# A minibinder against the major sperm protein of *Panagrellus redivivus*

## The starting interface

The target was the major sperm protein of the nematode *Panagrellus redivivus*, and the starting design was a 65-residue minibinder with three helices. All structures and changes in binding described here came from computation, not experiment.

Target sequence: MTSPRGSLRRSFITSTEFSVERRSLVSSYGEAATRAILVERFETKFPTPKNARTSAPPSMTRESFMPLTFPLTGMIEIVPKSSLVFNAPYDDKQLGRLKIMNTSGRAIGFAIKATNTKRLTITPDHGILQPKDSITIAVGCEAFRVGKDVRPDLLIVEWVSVPDGPSPTFRRLWLRQGDGRRKNITVLYNH

Starting design: SEEEFEILLKIVVELMWKGYNMGIKFPFLKEEPDAETFEEFEEFIRKKVKENPNFLDEFEEYLAQ

Folding the sequences together gives this model.
């Protein structure tokens, strides 16, 4: 019909209000100032104790955010030390136990996985373990049909120091970013 | 505009990635990202933004709390 964007003439006259940029930080301040505002709000909400008092703020690039400060990863003790054994018959679910003890003075994040996820369940399979604390991991062995030979499986225990900062939740990426450690526990199936 | 939205989204993704690396949970996410790289994390957040048009507002409100 005949009223196309003829209001374009009106828009030129009143061109000050053609968007809702007053509600957007970017439209109000531009990219650099918006970034600085949001960075400041973020760092106020989630301060890093070592950085709060001393020096120039870190760069806000993708690469600057990835490097966390990881203390050297301490030792753990695992019981059993090398093998977890299940015994026949395998016609019903069995439960084994794996105890992990953080013998160091620093918190660790840990994760456990099995090479046979259809047969083995691990509860919990990750978490944070405070200095000198321990946790007992339930290892469920589902019922299975025993063939002529039953091959061993592995439990892969990985752990890493918790990075400096407010870290209430374990993140698997810490295992690669920090000084991740690994120990394998063999799962044996007796006849 | 779309350009301004994209600029804001990139800043927010970078900040959320920093928080995620630090072990911070964002309550407005509802679902854990389970990301090990920035690219996986960004993909997850962009999916959430498509599902929730108010996502960026919710992030800004969360920072203000």
């Amino acid at each position: 019909m005949t009223s196309p964007r003829g209001s374009l003439r009106r828009s030129f006259i009143t061109s000050t209000e053609f968007s809702v940029e007053r509600r957007s930080l970017v439209s109000s301040y531009g990219e650099a100032a918006t970034r600085a505002i949001l960075v400041e709000r973020f760092e106020t909400k989630f301060p890093t104790p070592k950085n709060a008092r001393t020096s120039a703020p870190p760069s806000m690039t993708r690469e600057s955010f990835m490097p966390l400060t990881f203390p050297l990863t301490g030792m753990i003790e695992i019981v059993p030390k090398s093998s977890l054994v299940f015994n026949a018959p395998y016609d019903d679910k069995q439960l084994g136990r794996l105890k992990i003890m953080n013998t160091s003075g620093r918190a660790i994040g840990f994760a456990i996985k099995a090479t046979n996820t259809k047969r083995l369940t691990i509860t919990p399979d990750h978490g944070i373990l405070q200095p000198k604390d321990s946790i007992t991991i339930a290892v469920g062995c589902e019922a299975f049909r025993v063939g002529k030979d039953v091959r061993p499986d592995l439990l892969i225990v990985e752990w890493v120091s918790v990075p400096d900062g407010p870290s209430p939740t374990f993140r698997r990426l810490w295992l690669r970013q920090g000084d991740g450690r690994r120990k394998n526990i063999t799962v044996l199936y007796n006849h | 505009s779309e350009e301004e939205f994209e600029i804001l989204l990139k800043i927010v993704v970078e900040l959320m990635w920093k928080g995620y690396n630090m072990g911070i949970k964002f309550p407005f996410l509802k679902e854990e990202p389970d990301a090990e790289t920035f690219e996986e994390f960004e993909e997850f957040i962009r999916k959430k933004v498509k599902e929730n048009p108010n996502f960026l507002d919710e992030f800004e409100e969360y920072l203000a709390q």

Binder helix 1 lay along a target helix, with Ile7, Ile11 and Leu15 against a largely nonpolar strip formed by the target's Val26, Thr34, Leu38, Val39 and Phe42. Beside it, binder Glu14 and Lys18 formed salt bridges with target Arg35 and Glu43. The end of helix 1 and the following loop met the target's arginine-rich stretch from Thr169 to Gln177. From helix 3, binder Tyr62 and Leu63 rested on target Arg41, Phe42, Lys45 and Phe46.

Each step mutated the binder and was compared with the working design, meaning the best one up to that point.

## The binder's loops and the contact from helix 3

Step 1 combined Phe5Lys, in helix 1, with Lys25Tyr, in the loop after it, and predicted affinity increased. Position 5 had no stable contact with the target before or after. Lys25 had leaned on target Thr169, whereas the tyrosine lay against Ser167, Pro168 and Arg171 and hydrogen-bonded to the Thr169 backbone. Binder Asp34 also engaged target Arg172, while Trp17 and Asn21 left target Leu173. The tyrosine was the likelier contributor, although neither mutation was tried alone. Both entered the working design.

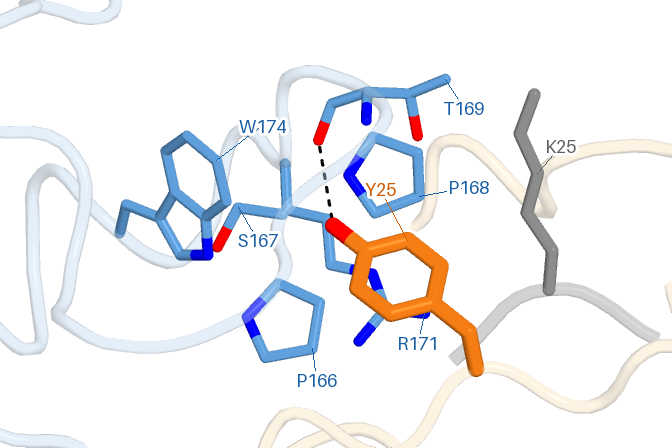
Lys25Tyr near target Ser167, Pro168, Thr169 and Arg171, with the old side chain gray, the new one orange and the target's residues blue. Here and below, any dashes link polar atoms that lie close in one sampled model; the text follows the consensus of the predictions, so the two can differ.

Step 2 made Tyr62Phe in helix 3, and computed binding went down sharply. Like the tyrosine, phenylalanine touched target Lys45 and Phe46 and kept a backbone hydrogen bond to Lys45. Farther away, binder Asn21 and Tyr25 lost hydrogen bonds to the target. The local contacts did not explain why removing a hydroxyl cost so much, and Tyr62 stayed.

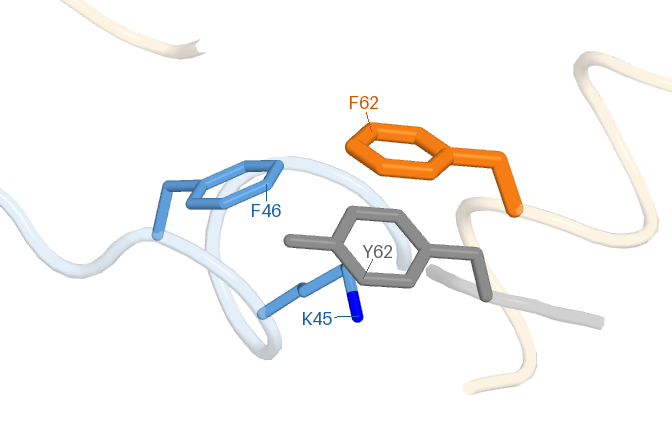
Tyr62Phe beside target Lys45 and Phe46.

In step 3, the loop mutations Glu32Met and Asp34Pro together gave a large predicted loss. The two acids had formed salt bridges with target Arg171 and Arg172, respectively. Neither replacement held on to the target, the binder shifted, and its Tyr20 came away from Arg171. Removing both charges beside the arginines was a plausible cause, as was proline's constraint on the backbone. The pair was discarded.

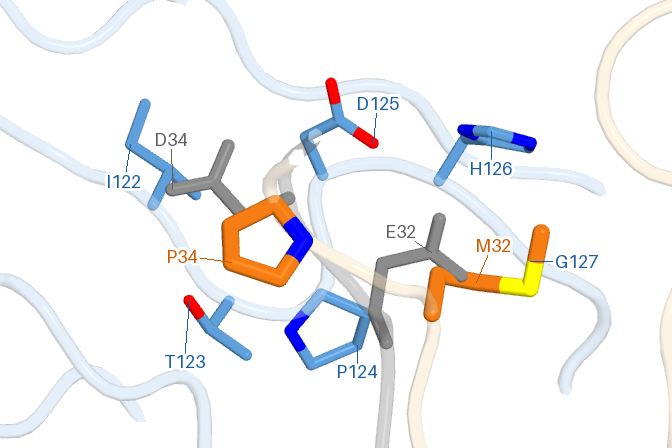
Glu32Met and Asp34Pro, with the old binder overlaid on the new pose and target Ile122 to Gly127 drawn.

Step 4, Ile24Phe in the same loop, was computed to be strongly unfavorable. Isoleucine had touched both Phe46 and Phe65 of the target; the ring kept Phe46 and the backbone hydrogen bond to Arg171 but lost Phe65. Binder Phe26 gained aromatic contacts, while Asp34 and Glu40 lost polar links to target Arg172. The bulkier side chain may have rearranged the loop, and it was not kept.

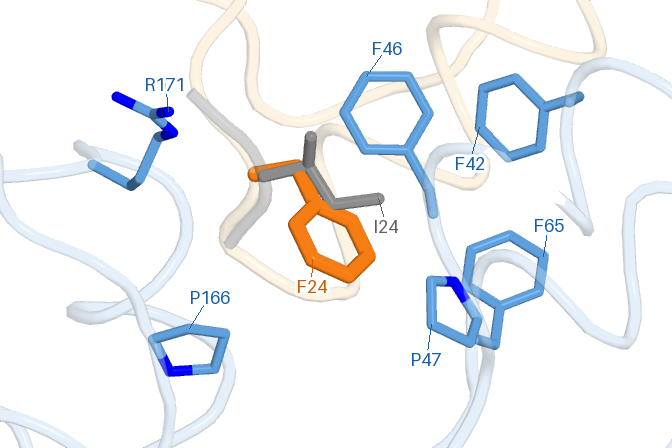
Ile24Phe among target Phe42, Phe46, Phe65 and Arg171.

For Pro53Ala in step 5, the predicted effect was negative. This residue, in the loop before helix 3, had no lasting contact with the target in either form, so the interface offered no explanation. Proline may have helped hold the binder's own turn in shape. It was retained.

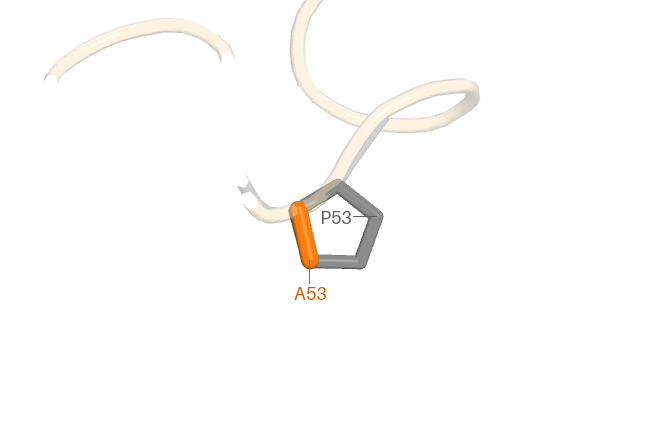
Pro53Ala, with the old binder overlaid on the new pose and no target residue near enough to draw.

Step 6 paired Tyr25Glu with Asp34Gln and left predicted affinity essentially unchanged. Glu25 only grazed the target loop that tyrosine had covered. Gln34 gave up the aspartate's salt bridge with target Arg172 but hydrogen-bonded to the backbone of Phe170 and Arg172. The mutations could have offset each other or both been neutral, and the working design stayed as it was.

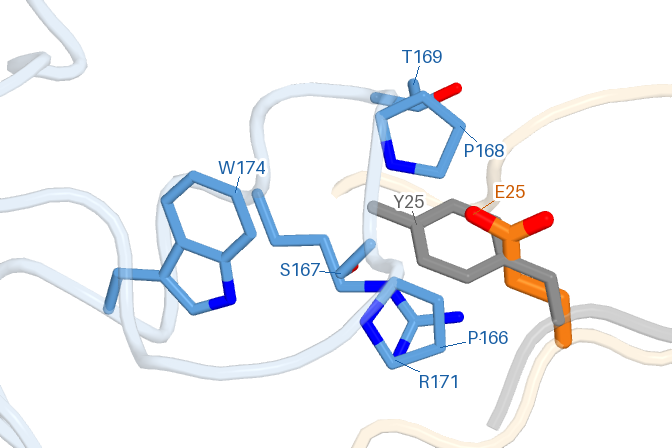
Tyr25Glu beside target Ser167, Pro168, Thr169 and Arg171.

## The binding face of helix 1

Step 7 introduced Ile7Asn, and predicted affinity decreased steeply. Isoleucine had lain against target Val26 and Glu31, but asparagine reached only Glu31. The binder moved, bringing its Leu8 onto Val26 and taking its Tyr25 off target Ser167 and Pro168. A polar amide was probably a poor partner for the valine, and the loss of that nonpolar contact may have let the helix slip. Ile7 remained.

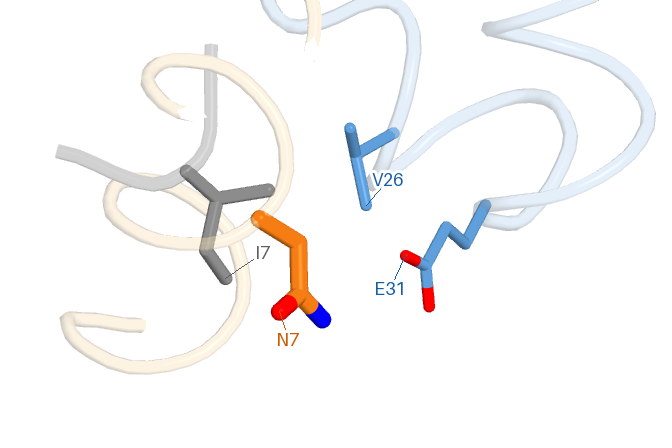
Ile7Asn next to target Val26 and Glu31.

Gly19Val, in step 8, had a strongly negative predicted effect. Glycine had only brushed target Phe42, while valine pressed against Phe42 and Phe46, and other binder residues gained contacts with those rings. However, binder Lys18 lost both Phe42 and its salt bridge with target Glu43, and Tyr20 lost its backbone hydrogen bond to target Arg171. The added bulk seemed to disturb a close approach that glycine allowed, so valine was dropped.

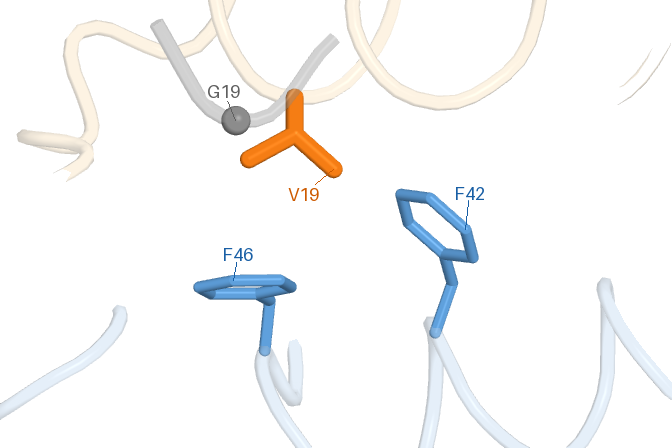
Gly19Val facing target Phe42 and Phe46.

With Leu15Phe in step 9, computed binding fell a long way. Leucine had nestled among target Leu38, Val39 and Phe42. The variant could not be placed reliably on the target, so its contacts could not be interpreted. A rigid ring may have been too large for this site, however well its nonpolar character matched. Leu15 was kept.

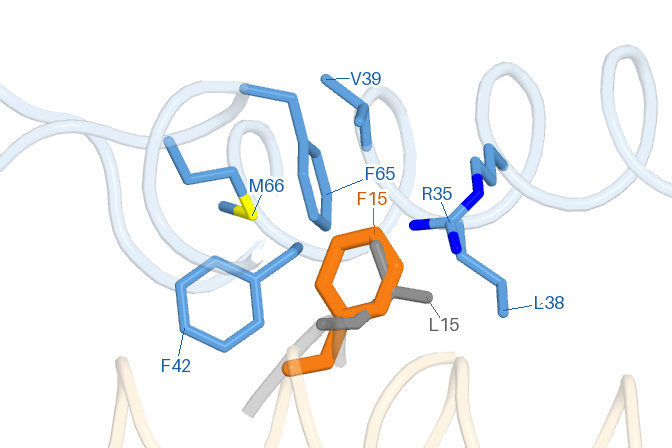
Leu15Phe near target Leu38, Val39 and Phe42.

Step 10 tested Asn21Tyr at the end of helix 1 and produced a predicted gain. Asparagine had offered only a backbone hydrogen bond to target Gln177. Tyrosine preserved it and also lay against Leu173 and Gln177, while binder Trp17 regained its contact with Leu173. A larger, less polar side chain appeared to suit the surroundings of this leucine. Tyr21 joined the working design.

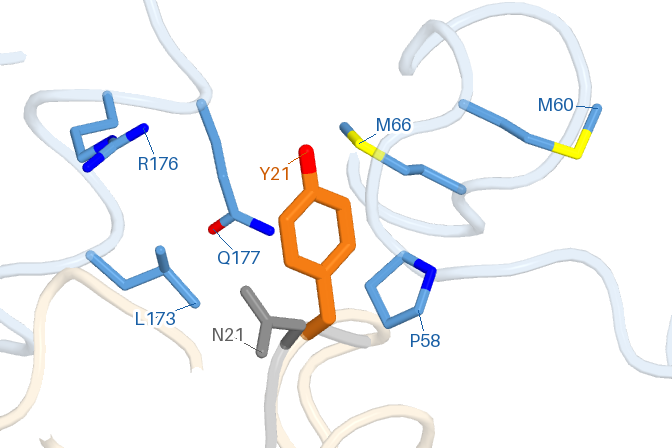
Asn21Tyr near target Met66, Leu173 and Gln177.

## Contacts with target Lys45 and Leu173

In step 11, Tyr62Glu was computed to be about neutral. Glutamate lost the tyrosine's contact with target Phe46 but stayed against Lys45, kept the backbone hydrogen bond and added a salt bridge to that lysine. Binder Phe26 and Phe59 gained contacts with target Phe42. Given the phenylalanine result in step 2, a polar tip may have mattered more here than a ring. With no advantage predicted, Tyr62 stayed.

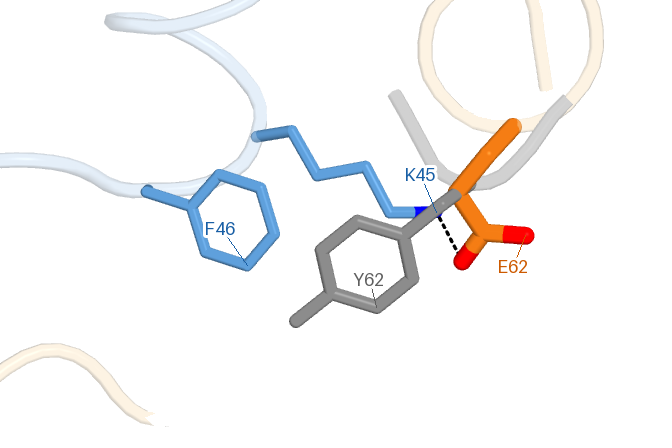
Tyr62Glu beside target Lys45 and Phe46.

Step 12, Tyr21Met, made little difference to computed binding. Methionine kept the backbone hydrogen bond to target Gln177 without the tyrosine's side-chain contacts at Leu173 and Gln177. Those ring contacts were therefore unlikely to be the whole reason for the gain in step 10. Methionine is also larger and less polar than asparagine, and it may have suited the helix better too. The working design kept Tyr21.

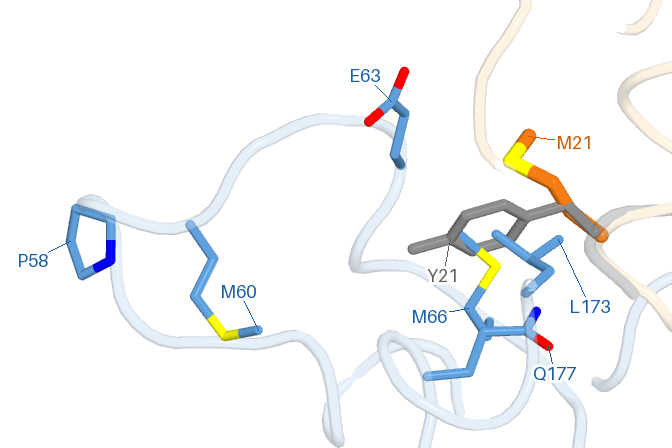
Tyr21Met near target Met66, Leu173 and Gln177.

## The loop facing target Ser167 to Arg172

Step 13 applied Asp34Gln alone, and computed binding went up. Aspartate had rested against target Arg172 and formed a salt bridge with it. Glutamine instead hydrogen-bonded to the backbone of Phe170 and Arg172, and binder Glu32 and Glu60 gained contacts with target Arg171 and Leu25, respectively. A longer amide, able to donate hydrogen bonds as well as accept them, apparently fitted this spot better than a charge. Gln34 was carried forward.

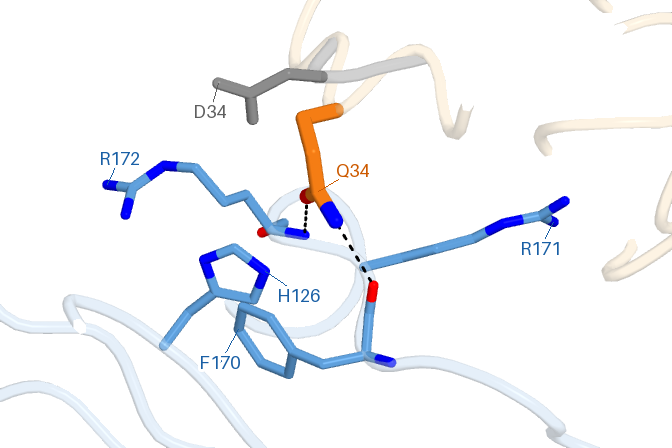
Asp34Gln near target His126, Phe170, Arg171 and Arg172.

Tyr25Glu by itself, in step 14, was computed to be unfavorable. Glutamate made only glancing contact with target Ser167, Pro168 and Arg171, where the ring had rested, and lost the hydrogen bond to the Thr169 backbone. A negative charge near an arginine did not seem to replace that fit. This suggested that opposing effects had cancelled in step 6. Tyr25 was retained.

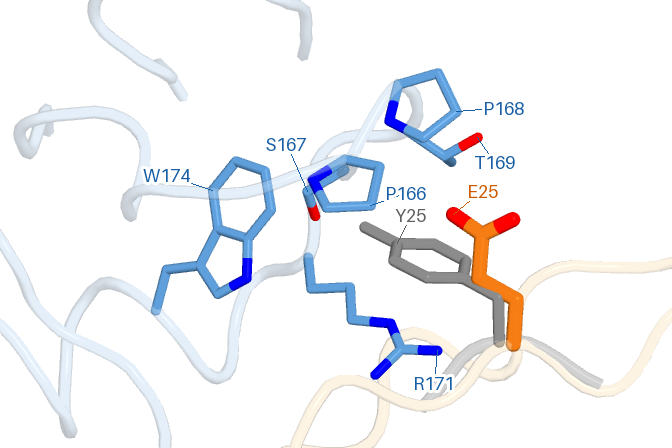
Tyr25Glu alongside target Ser167, Pro168, Thr169 and Arg171.

Step 15 brought Gly23Lys and a large predicted loss. Glycine had scarcely met target Leu68 and Arg171. Lysine reached Leu68 and Trp174 and hydrogen-bonded to Ser167 and the backbone of Asp164 and Pro166, while binder Tyr25 lost Ser167. The richer contacts did not account for the outcome. Just past the helix end, the loop may have needed a backbone shape that glycine adopts most easily. Gly23 stayed.

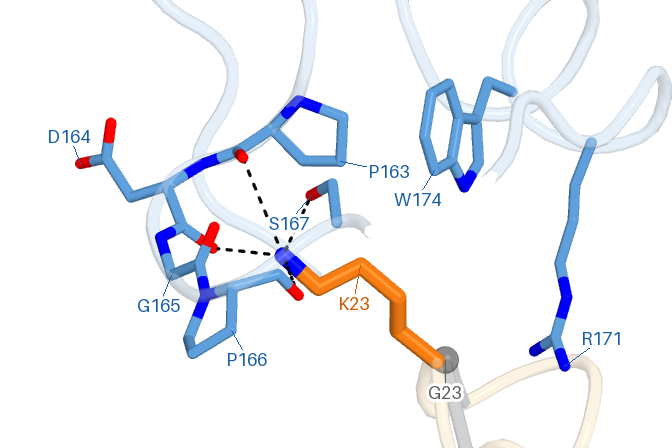
Gly23Lys near target Asp164, Pro166, Ser167 and Trp174.

In step 16, Tyr25Val decreased predicted affinity. The short side chain only skimmed target Pro168 and Arg171, and the tyrosine's contact with Ser167 and hydrogen bond to the Thr169 backbone disappeared. Since neither glutamate nor valine matched tyrosine, the site probably favored a broad ring with a hydrogen-bonding tip. Valine was not adopted.

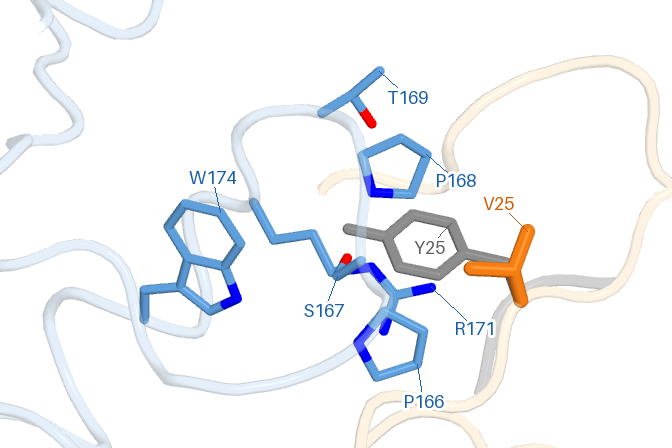
Tyr25Val beside target Ser167, Pro168, Thr169 and Arg171.

Step 17 tried Glu32Trp, and the predicted effect was strongly negative. Glutamate had lain against target Arg171 in a salt bridge, whereas tryptophan found no consistent partner. The binder shifted, its Tyr20 losing target Arg171 and its Trp17 losing target Leu173. As the pose had also moved in step 3, the Glu32 salt bridge likely helped to position the loop. Glu32 remained.

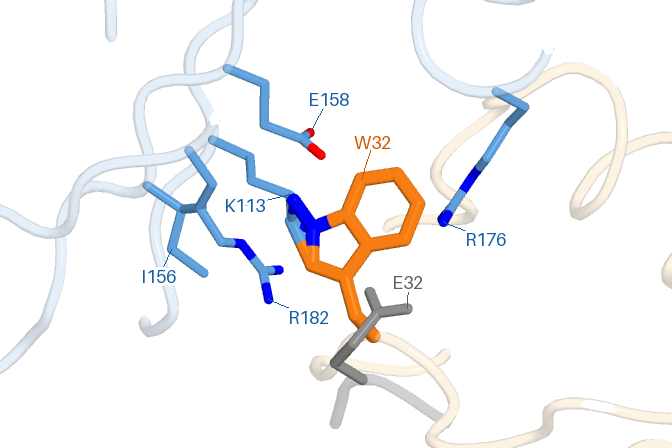
Glu32Trp, with the old binder overlaid on the new pose and target Lys113, Ile156, Glu158, Arg176 and Arg182 drawn.

## What the target favors

The best design overall came from step 13 and carried Phe5Lys, Asn21Tyr, Lys25Tyr and Asp34Gln. Its predicted binding was far better than that of the starting design, and its interface was modelled with confidence.

Final design: SEEEKEILLKIVVELMWKGYYMGIYFPFLKEEPQAETFEEFEEFIRKKVKENPNFLDEFEEYLAQ

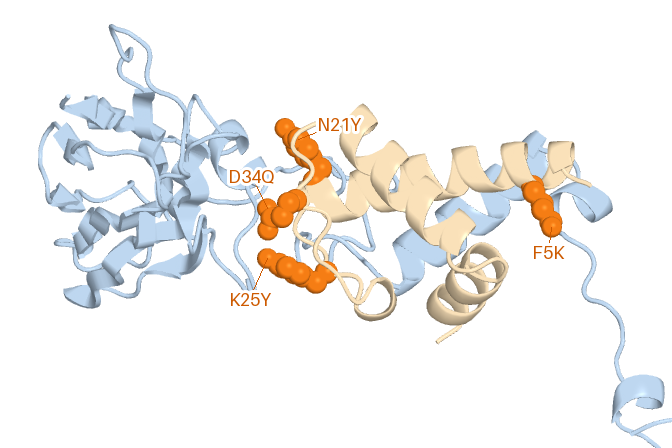
The final complex, with the target pale blue, the binder pale orange and the side chains that differ from the start shown as orange spheres.

Along the target's nonpolar strip, the predictions favored aliphatic side chains of the original size: binder Ile7 against Val26, Leu15 among Leu38, Val39 and Phe42, and Ile24 against Phe46. Binder Ile11, Glu14, Lys18, Tyr20 and Leu63 also held the modelled interface but were never varied.

At the target's arginine-rich stretch, they favored binder Tyr25 over Pro168, an acid at position 32 for Arg171, and glutamine at position 34 for the backbone of Phe170 and Arg172. Position 21, near target Leu173, took tyrosine or methionine, and position 62, beside target Lys45, took the polar-tipped tyrosine or glutamate.

The predictions disfavored a polar residue at binder position 7, phenylalanine at 15, 24 or 62, glutamate or valine at 25, and loss of Glu32 or Pro53. They also favored leaving Gly19 and Gly23 alone, since larger side chains there added contacts yet sharply lowered computed binding.